# Redesigning a nanobody against the ribonuclease VapC

The starting design is a 118-residue nanobody set against the ribonuclease VapC from Microbacterium.

Target sequence: MLIYVDTSAALKRVFEEDESAALMTAIDEAVLGGDRLISSHLTRVELGRGIRRRIEFESHARLTSAFEAATADIAFAPMSPSIIESARIIGPPVLRSLDAIHLAAAIAVGAGEVWTYDERLAAASEEMGIVARMPS

Starting nanobody: EVQLVESGGGLVQPGGSLRLSCAASDYPFSYLNMGWYRQAPGKGREFVAAILRSGRTKYADSVKGRFTISRDNSKNTVYLQMNSLRAEDTAVYYCAASYSILKGFEYWGQGTQVTVSS

In silico complex, binder last:
């Protein structure tokens, strides 16, 4: 099964938060069980910027290691024009633009589940018939 | 990027023991999978032991029951306790690390020499 991982989930692989241990266990079990992690190149941009914002005054080596930790075992799908056009109208009006892109990308790759800690993206995913998970 | 520094190698008699240490400079260390490989002169690098971030361990058949891998996340350090050493264990021992389950180990130390000789 393909599991779409958004930025909020991937960031927990770097910053030890309440859900991080549960998330790491769930990822390891899923990948060892034959599931595969996928995301979009939008996630790479969001991770890079989010990590830089939270790791002030750190070396480039630490920033690189944090990014590698966040993206480990994740494949990244191209952002096609059709994904962008779908994102323009997908989901409820309250879904923010970046989350709409995530949802459109998850559908385009045929993800069976979306793993996110963003409540709006989780709800929009469920409305489209894709199981949303927040491992805890 | 991850930097790994091994220590604890040396000369030891057959049947003796050594403890290797590997200090990692990385963030977050607790999410690294760690391992030990060795390379004897004229041979390829071979797997010795691994400890995953979950704490799960794996050993090469040739060292099972004699070697123990462990980690101390508070010290960013992985250990290899080597008991009942044999001449065949003579090699350069390399520490290895990765955040990936699928790709194998990506980061390598410089190695520490272990020599088992009378």
């Amino acid at each position: 099964m393909l599991i779409y991982v958004d930025t909020s989930a991937a960031l927990k692989r770097v910053f030890e938060e309440d859900e991080s241990a549960a998330l790491m266990t769930a990822i390891d079990e899923a990948v060892l069980g034959g599931d595969r992690l996928i995301s979009s190149h939008l996630t790479r941009v969001e991770l890079g910027r989010g990590i830089r914002r939270r790791i002030e005054f750190e070396s480039h080596a630490r920033l690189t290691s944090a990014f590698e930790a966040a993206t480990a075992d994740i494949a990244f799908a191209p952002m096609s024009p059709s994904i962008i056009e779908s994102a323009r109208i997908i989901g409820p009006p309250v879904l923010r633009s970046l989350d709409a892109i995530h949802l459109a990308a998850a559908i385009a790759v045929g993800a069976g589940e979306v793993w996110t800690y963003d409540e709006r993206l989780a709800a929009a995913s469920e409305e489209m018939g894709i199981v949303a998970r927040m491992p805890s | 990027e991850v930097q790994l520094v091994e220590s604890g190698g040396g000369l030891v008699q057959p049947g003796g023991s050594l403890r290797l240490s590997c200090a990692a400079s990385d963030y977050p260390f607790s999410y690294l999978n760690m391992g030990w490989y060795r390379q004897a002169p004229g041979k390829g690098r071979e797997f010795v032991a691994a400890i995953l971030r979950s704490g799960r361990t794996k050993y090469a058949d040739s060292v099972k029951g004699r070697f123990t891998i462990s980690r101390d996340n508070s010290k960013n350090t992985v250990y290899l306790q080597m008991n009942s050493l044999r001449a065949e264990d003579t090699a350069v021992y390399y520490c290895a690390a990765s955040y990936s389950i699928l790709k194998g180990f990506e980061y390598w130390g410089q190695g520490t020499q272990v020599t088992v000789s009378s």

All structures and binding outcomes here are computed predictions, not measurements. Residues are numbered sequentially along each chain, not by an antibody scheme.

In the nanobody's third binding loop, CDR3, S100 and the backbones of I101 and L102 hydrogen-bond to target D73, while the two hydrophobic side chains lie around target V31 and L32. Binder Y99 rests on target A69, and binder Y107 hydrogen-bonds to target E68. CDR1 covers the area around target V14, and R53 of CDR2 forms a salt bridge with target D28.

## 1. L102F and Y107L

Given L102F and Y107L, the binder will likely bind far worse than the starting design. Binder L102 originally fits against target V31, R36 and D73, and binder Y107 offers target E68 a hydrogen bond that a leucine side chain cannot make. The variant has no reliable modelled pose, and neither change can be singled out. The starting design remains the running best.

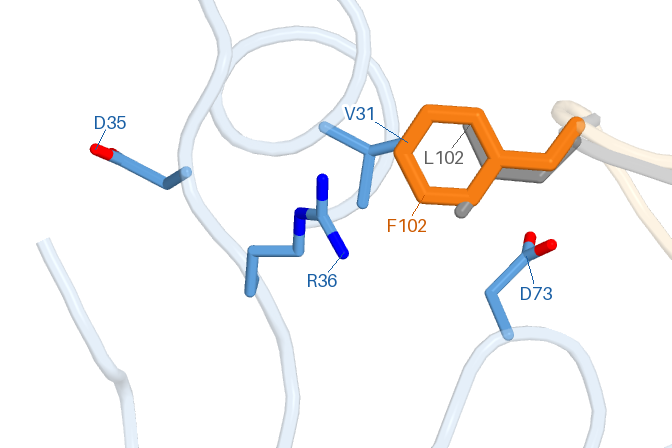
L102F beside target V31, R36 and D73, with the old side chain gray, the new one orange and target residues blue. Dashes in these pictures mark polar contacts in a single prediction; a bond that most other predictions lack is treated as absent in the text.

## 2. P28F

The P28F variant is predicted to gain affinity. The CDR1 proline only grazes the target, whereas phenylalanine lies against target V14, S65 and A66. Burying the larger ring probably outweighs the contacts lost at binder V2, Y27 and S30. P28F is carried forward.

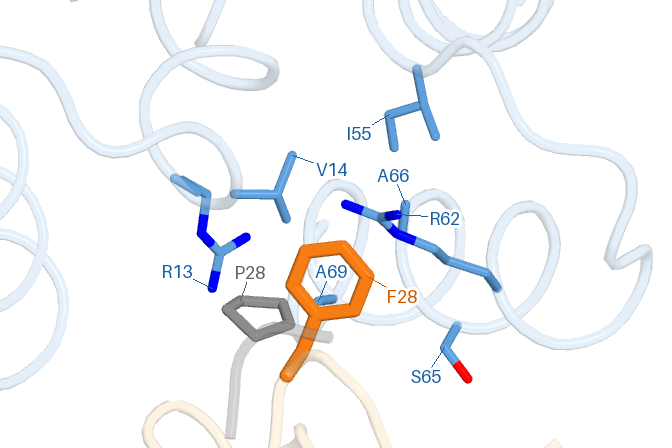
P28F with target V14, S65, A66 and their neighbours.

## 3. Y99K and S100Y

The prediction for Y99K with S100Y flags a large affinity loss. In the running best, binder Y99 leans on target E68 and A69, and binder S100 hydrogen-bonds to target D73. The variant cannot be placed with confidence. A bulky tyrosine may crowd target D73, though the lysine could also be responsible. Both changes are dropped.

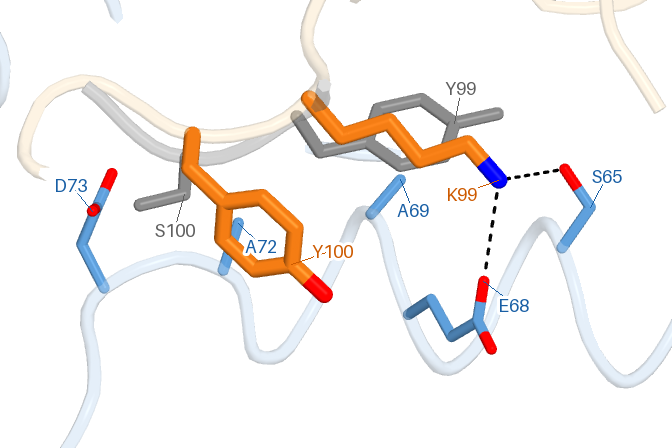
Y99K and S100Y near target E68, A69, A72 and D73.

## 4. F28T and I101L

For F28T with I101L, predicted affinity goes up. The threonine keeps only the ring's contact with target S65. The leucine retains target D28 and V31 and the backbone bond to D73, but leaves L32.

Elsewhere, binder Y27 gains hydrogen bonds to target S59 and R62, and binder Y31 to target V14, while binder R53 loses its salt bridge and Y107 its hydrogen bond. The benefit may come from CDR1 resettling, and cannot be assigned to either change. Both are kept.

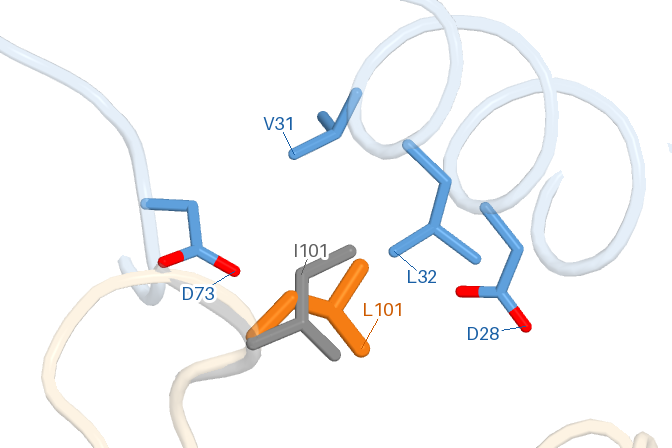
I101L among target D28, V31, L32 and D73.

## 5. R56I

With R56I, the nanobody is expected to bind better. The CDR2 arginine lies on target L32, while isoleucine only brushes target T25, D28 and E29. The gain may therefore be indirect: binder R53 now meets target A69 and binder S54 meets target D28, although binder Y27 loses its recent hydrogen bonds. R56I joins the running best.

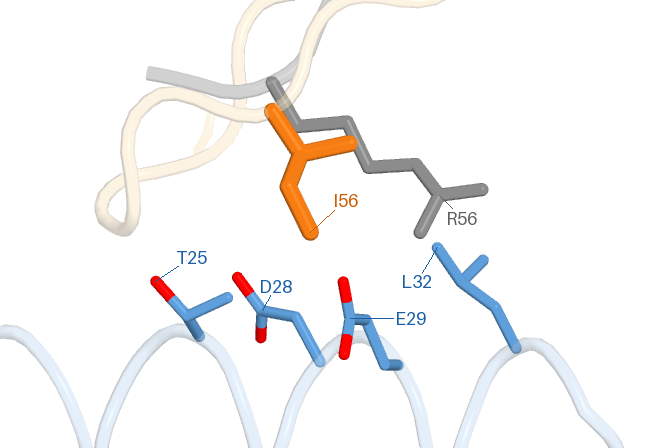
R56I with target T25, D28, E29 and L32.

## 6. L102Q

The L102Q variant is predicted to roughly keep the affinity of the running best. Glutamine gives up target R36 but still touches V31 and D73, and the backbone hydrogen bond survives. A flexible polar side chain of similar size apparently serves here too. Leucine stays.

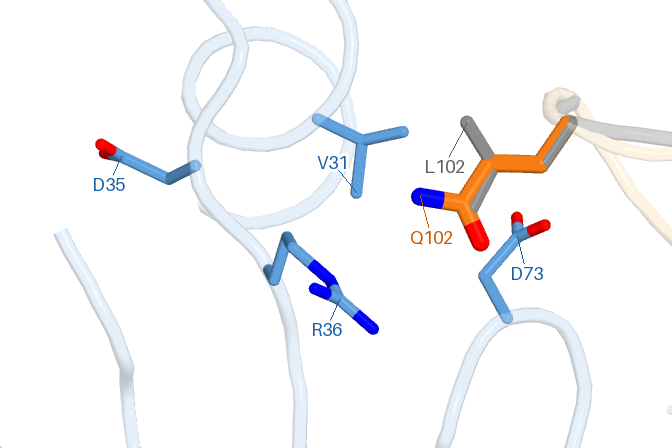
L102Q beside target V31, R36 and D73.

## 7. N33H and K103R

N33H with K103R registers as a predicted affinity gain. Neither original residue has a steady contact, and the replacements only skim the target, histidine at D28 and arginine at D73.

More happens in CDR2: binder L52 gains target L32, and binder S54 gains target T25 and a backbone hydrogen bond to D28, while binder R53 stops packing against target A69. A better-seated CDR2 may explain the result, though which change causes it is unknown. Both are carried forward.

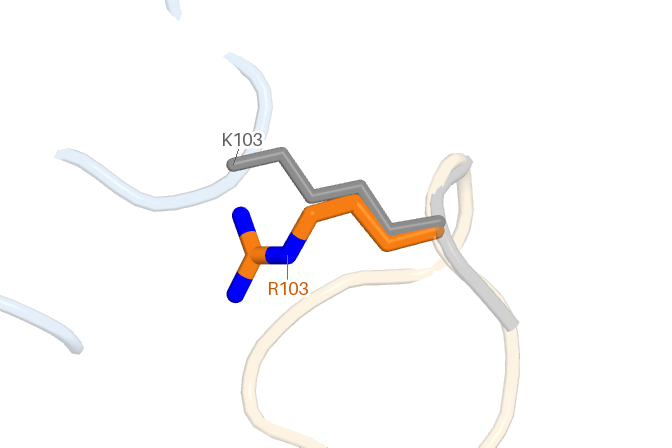
K103R, with no target residue near enough to be drawn.

## 8. Y99D and L101E

With Y99D and L101E, computed affinity falls sharply. Binder Y99 had covered target S65, E68 and A69, and binder L101 had covered target D28, V31 and L32. No dependable pose emerges afterwards. The new carboxylates are plausibly repelled by target D28, E68 and D73, and glutamate suits a hydrophobic patch poorly. Neither is kept.

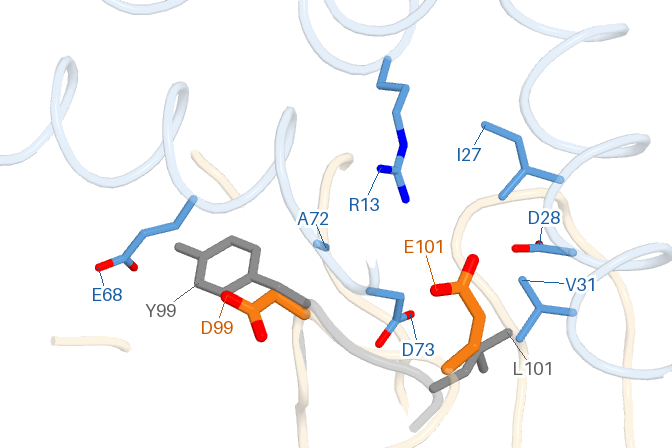
Y99D and L101E among target D28, V31, E68 and D73.

## 9. R53T and S54T

If the binder takes R53T and S54T, it is expected to bind far worse. Threonine 53 removes a positive charge near target R13, but also the hydrogen bond to the backbone of target A69. Threonine 54 still hydrogen-bonds to target D28, yet loses serine's backbone bond and packing there. Binder L52 also leaves target L32, suggesting that the pair unseats CDR2. The running best stands.

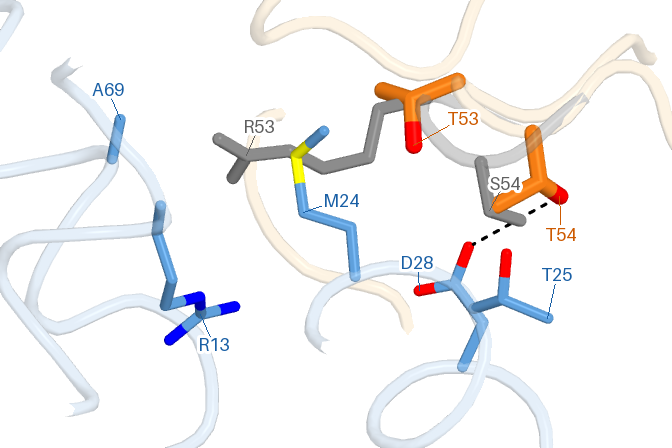
R53T and S54T with target R13, M24, T25, D28 and A69.

## 10. L102F

The L102F variant, this time with no second change, is predicted to lose affinity. Phenylalanine meets target V31, R36 and D73 just as leucine does, so its own contacts do not explain the loss. Binder I56 gains target L32, but binder E106 moves close to the like-charged target E68, a possible cost. Leucine is retained.

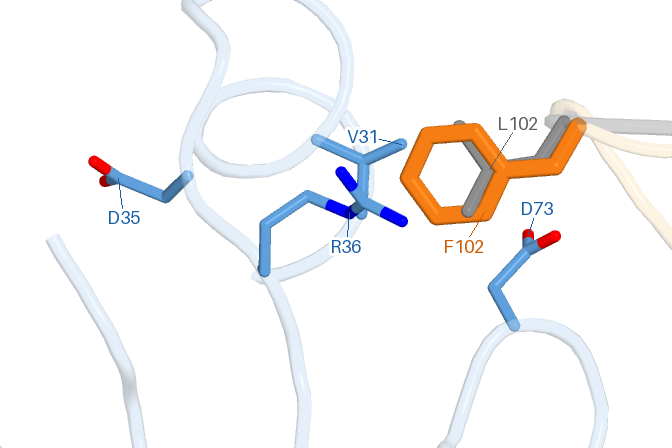
L102F next to target V31, D35, R36 and D73.

## 11. Y107N

Y107N comes out as roughly neutral for predicted affinity. The tyrosine lost its bond to target E68 in variant 4, and neither it nor asparagine now holds a lasting contact, which probably explains the indifference. The change is not adopted.

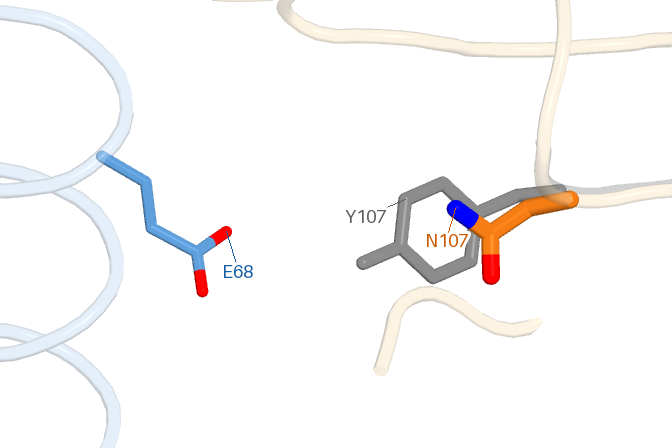
Y107N and target E68.

## 12. L52I

For L52I, modelled affinity drops steeply. Leucine spans target D28 and L32, but isoleucine reaches only D28. Binder Y31 also loses target A66, binder R53 its bond to target A69, and binder S54 its contact with target M24. Isoleucine is equally large but branches nearer the backbone, which may displace the surrounding loops. Leucine remains.

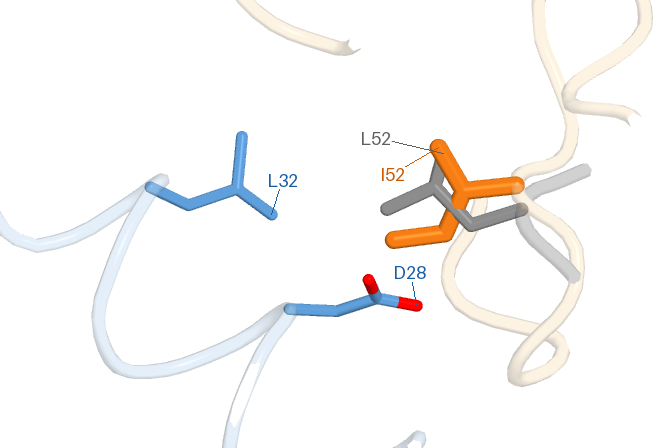
L52I beside target D28 and L32.

## 13. T28A and S100T

Given T28A and S100T, the binder is expected to bind about as well as before. Binder position 28 only grazes target S65 with either side chain. Threonine 100 trades serine's hydrogen bond to target D73 for packing against A72 and D73, perhaps also offsetting the bond that binder R53 loses to target A69. Neither change is kept.

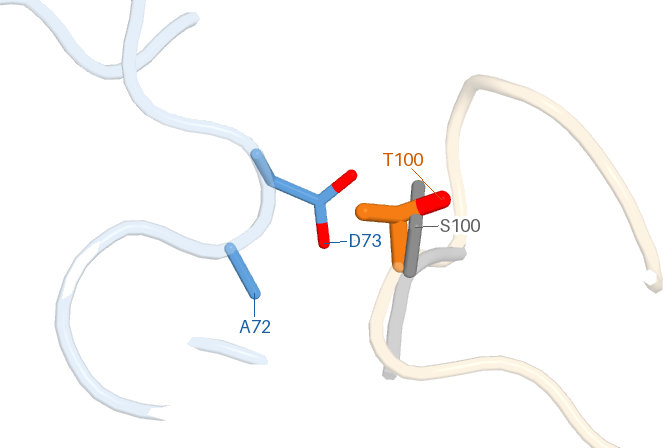
S100T with target A72 and D73.

## 14. Y31F and I56V

The variant with Y31F and I56V is predicted to lose a great deal of affinity. Lacking its hydroxyl, the ring keeps target V14 and A69 but loses S65 and A66. Valine gives up isoleucine's faint contacts, binder L52 leaves target L32, and binder S54 loses its backbone bond to target D28. Both loops seem to loosen, and either change could be the cause. Both are discarded.

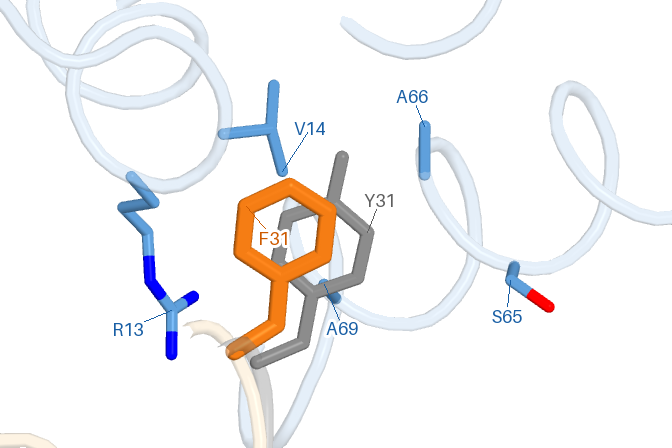
Y31F among target V14, S65, A66 and A69.

## 15. Y99G

The prediction for Y99G signals little change in affinity. Tyrosine hydrogen-bonds to target S65 and lies across S65, E68 and A69, whereas glycine merely brushes target A72. Binder I56 gains target E29, while binder S54 and L101 lose target T25 and L32, respectively. The contacts do not explain why so much can go at no apparent cost. Tyrosine stays.

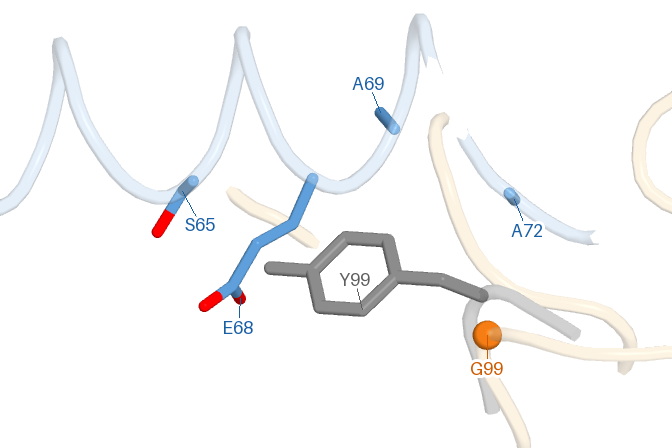
Y99G near target S65, E68, A69 and A72.

## What VapC wants from a binder

The overall best is variant 7, which carries P28T, N33H, R56I, I101L and K103R relative to the start. It is predicted to bind far better than the starting design, with a confidently modelled interface.

Final nanobody: EVQLVESGGGLVQPGGSLRLSCAASDYTFSYLHMGWYRQAPGKGREFVAAILRSGITKYADSVKGRFTISRDNSKNTVYLQMNSLRAEDTAVYYCAASYSLLRGFEYWGQGTQVTVSS

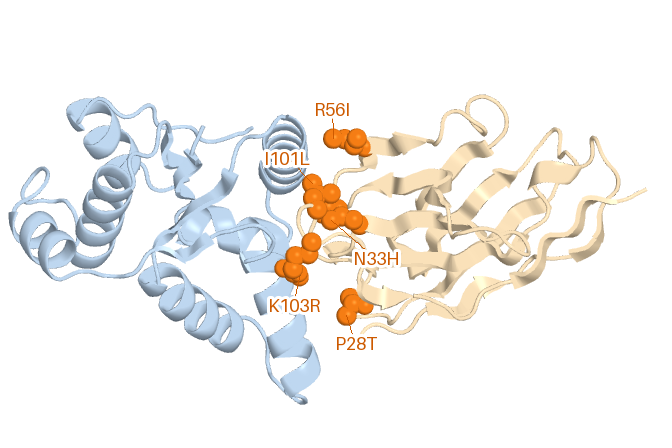
The final complex, with the target pale blue, the binder pale orange and side chains that differ from the start as orange spheres.

The predictions favor a CDR3 whose backbone at 101 and 102 hydrogen-bonds to target D73, with medium-sized side chains over target V31 and L32. Leucine suits both positions, and glutamine is tolerated at 102. Position 100 accepts a small residue, serine or apparently threonine, while the tyrosines at 99 and 107 each appear dispensable.

In CDR2, they favor leucine at 52 spanning target D28 and L32, with arginine at 53 and serine at 54 hydrogen-bonding to target A69 and D28, respectively. Isoleucine is preferred to arginine at 56. In CDR1, tyrosine at 31 covers target V14, S65, A66 and A69. The evidence for binder positions 31, 53, 54, 100 and 101 comes only from paired changes.

The predictions disfavor isoleucine at 52 and phenylalanine at 102. Judging from pairs, they also argue against adding acidic side chains to CDR3 beside this acidic surface, combining lysine at 99 with a bulky ring at 100, and making seemingly conservative swaps that loosen CDR2 from target D28 and L32.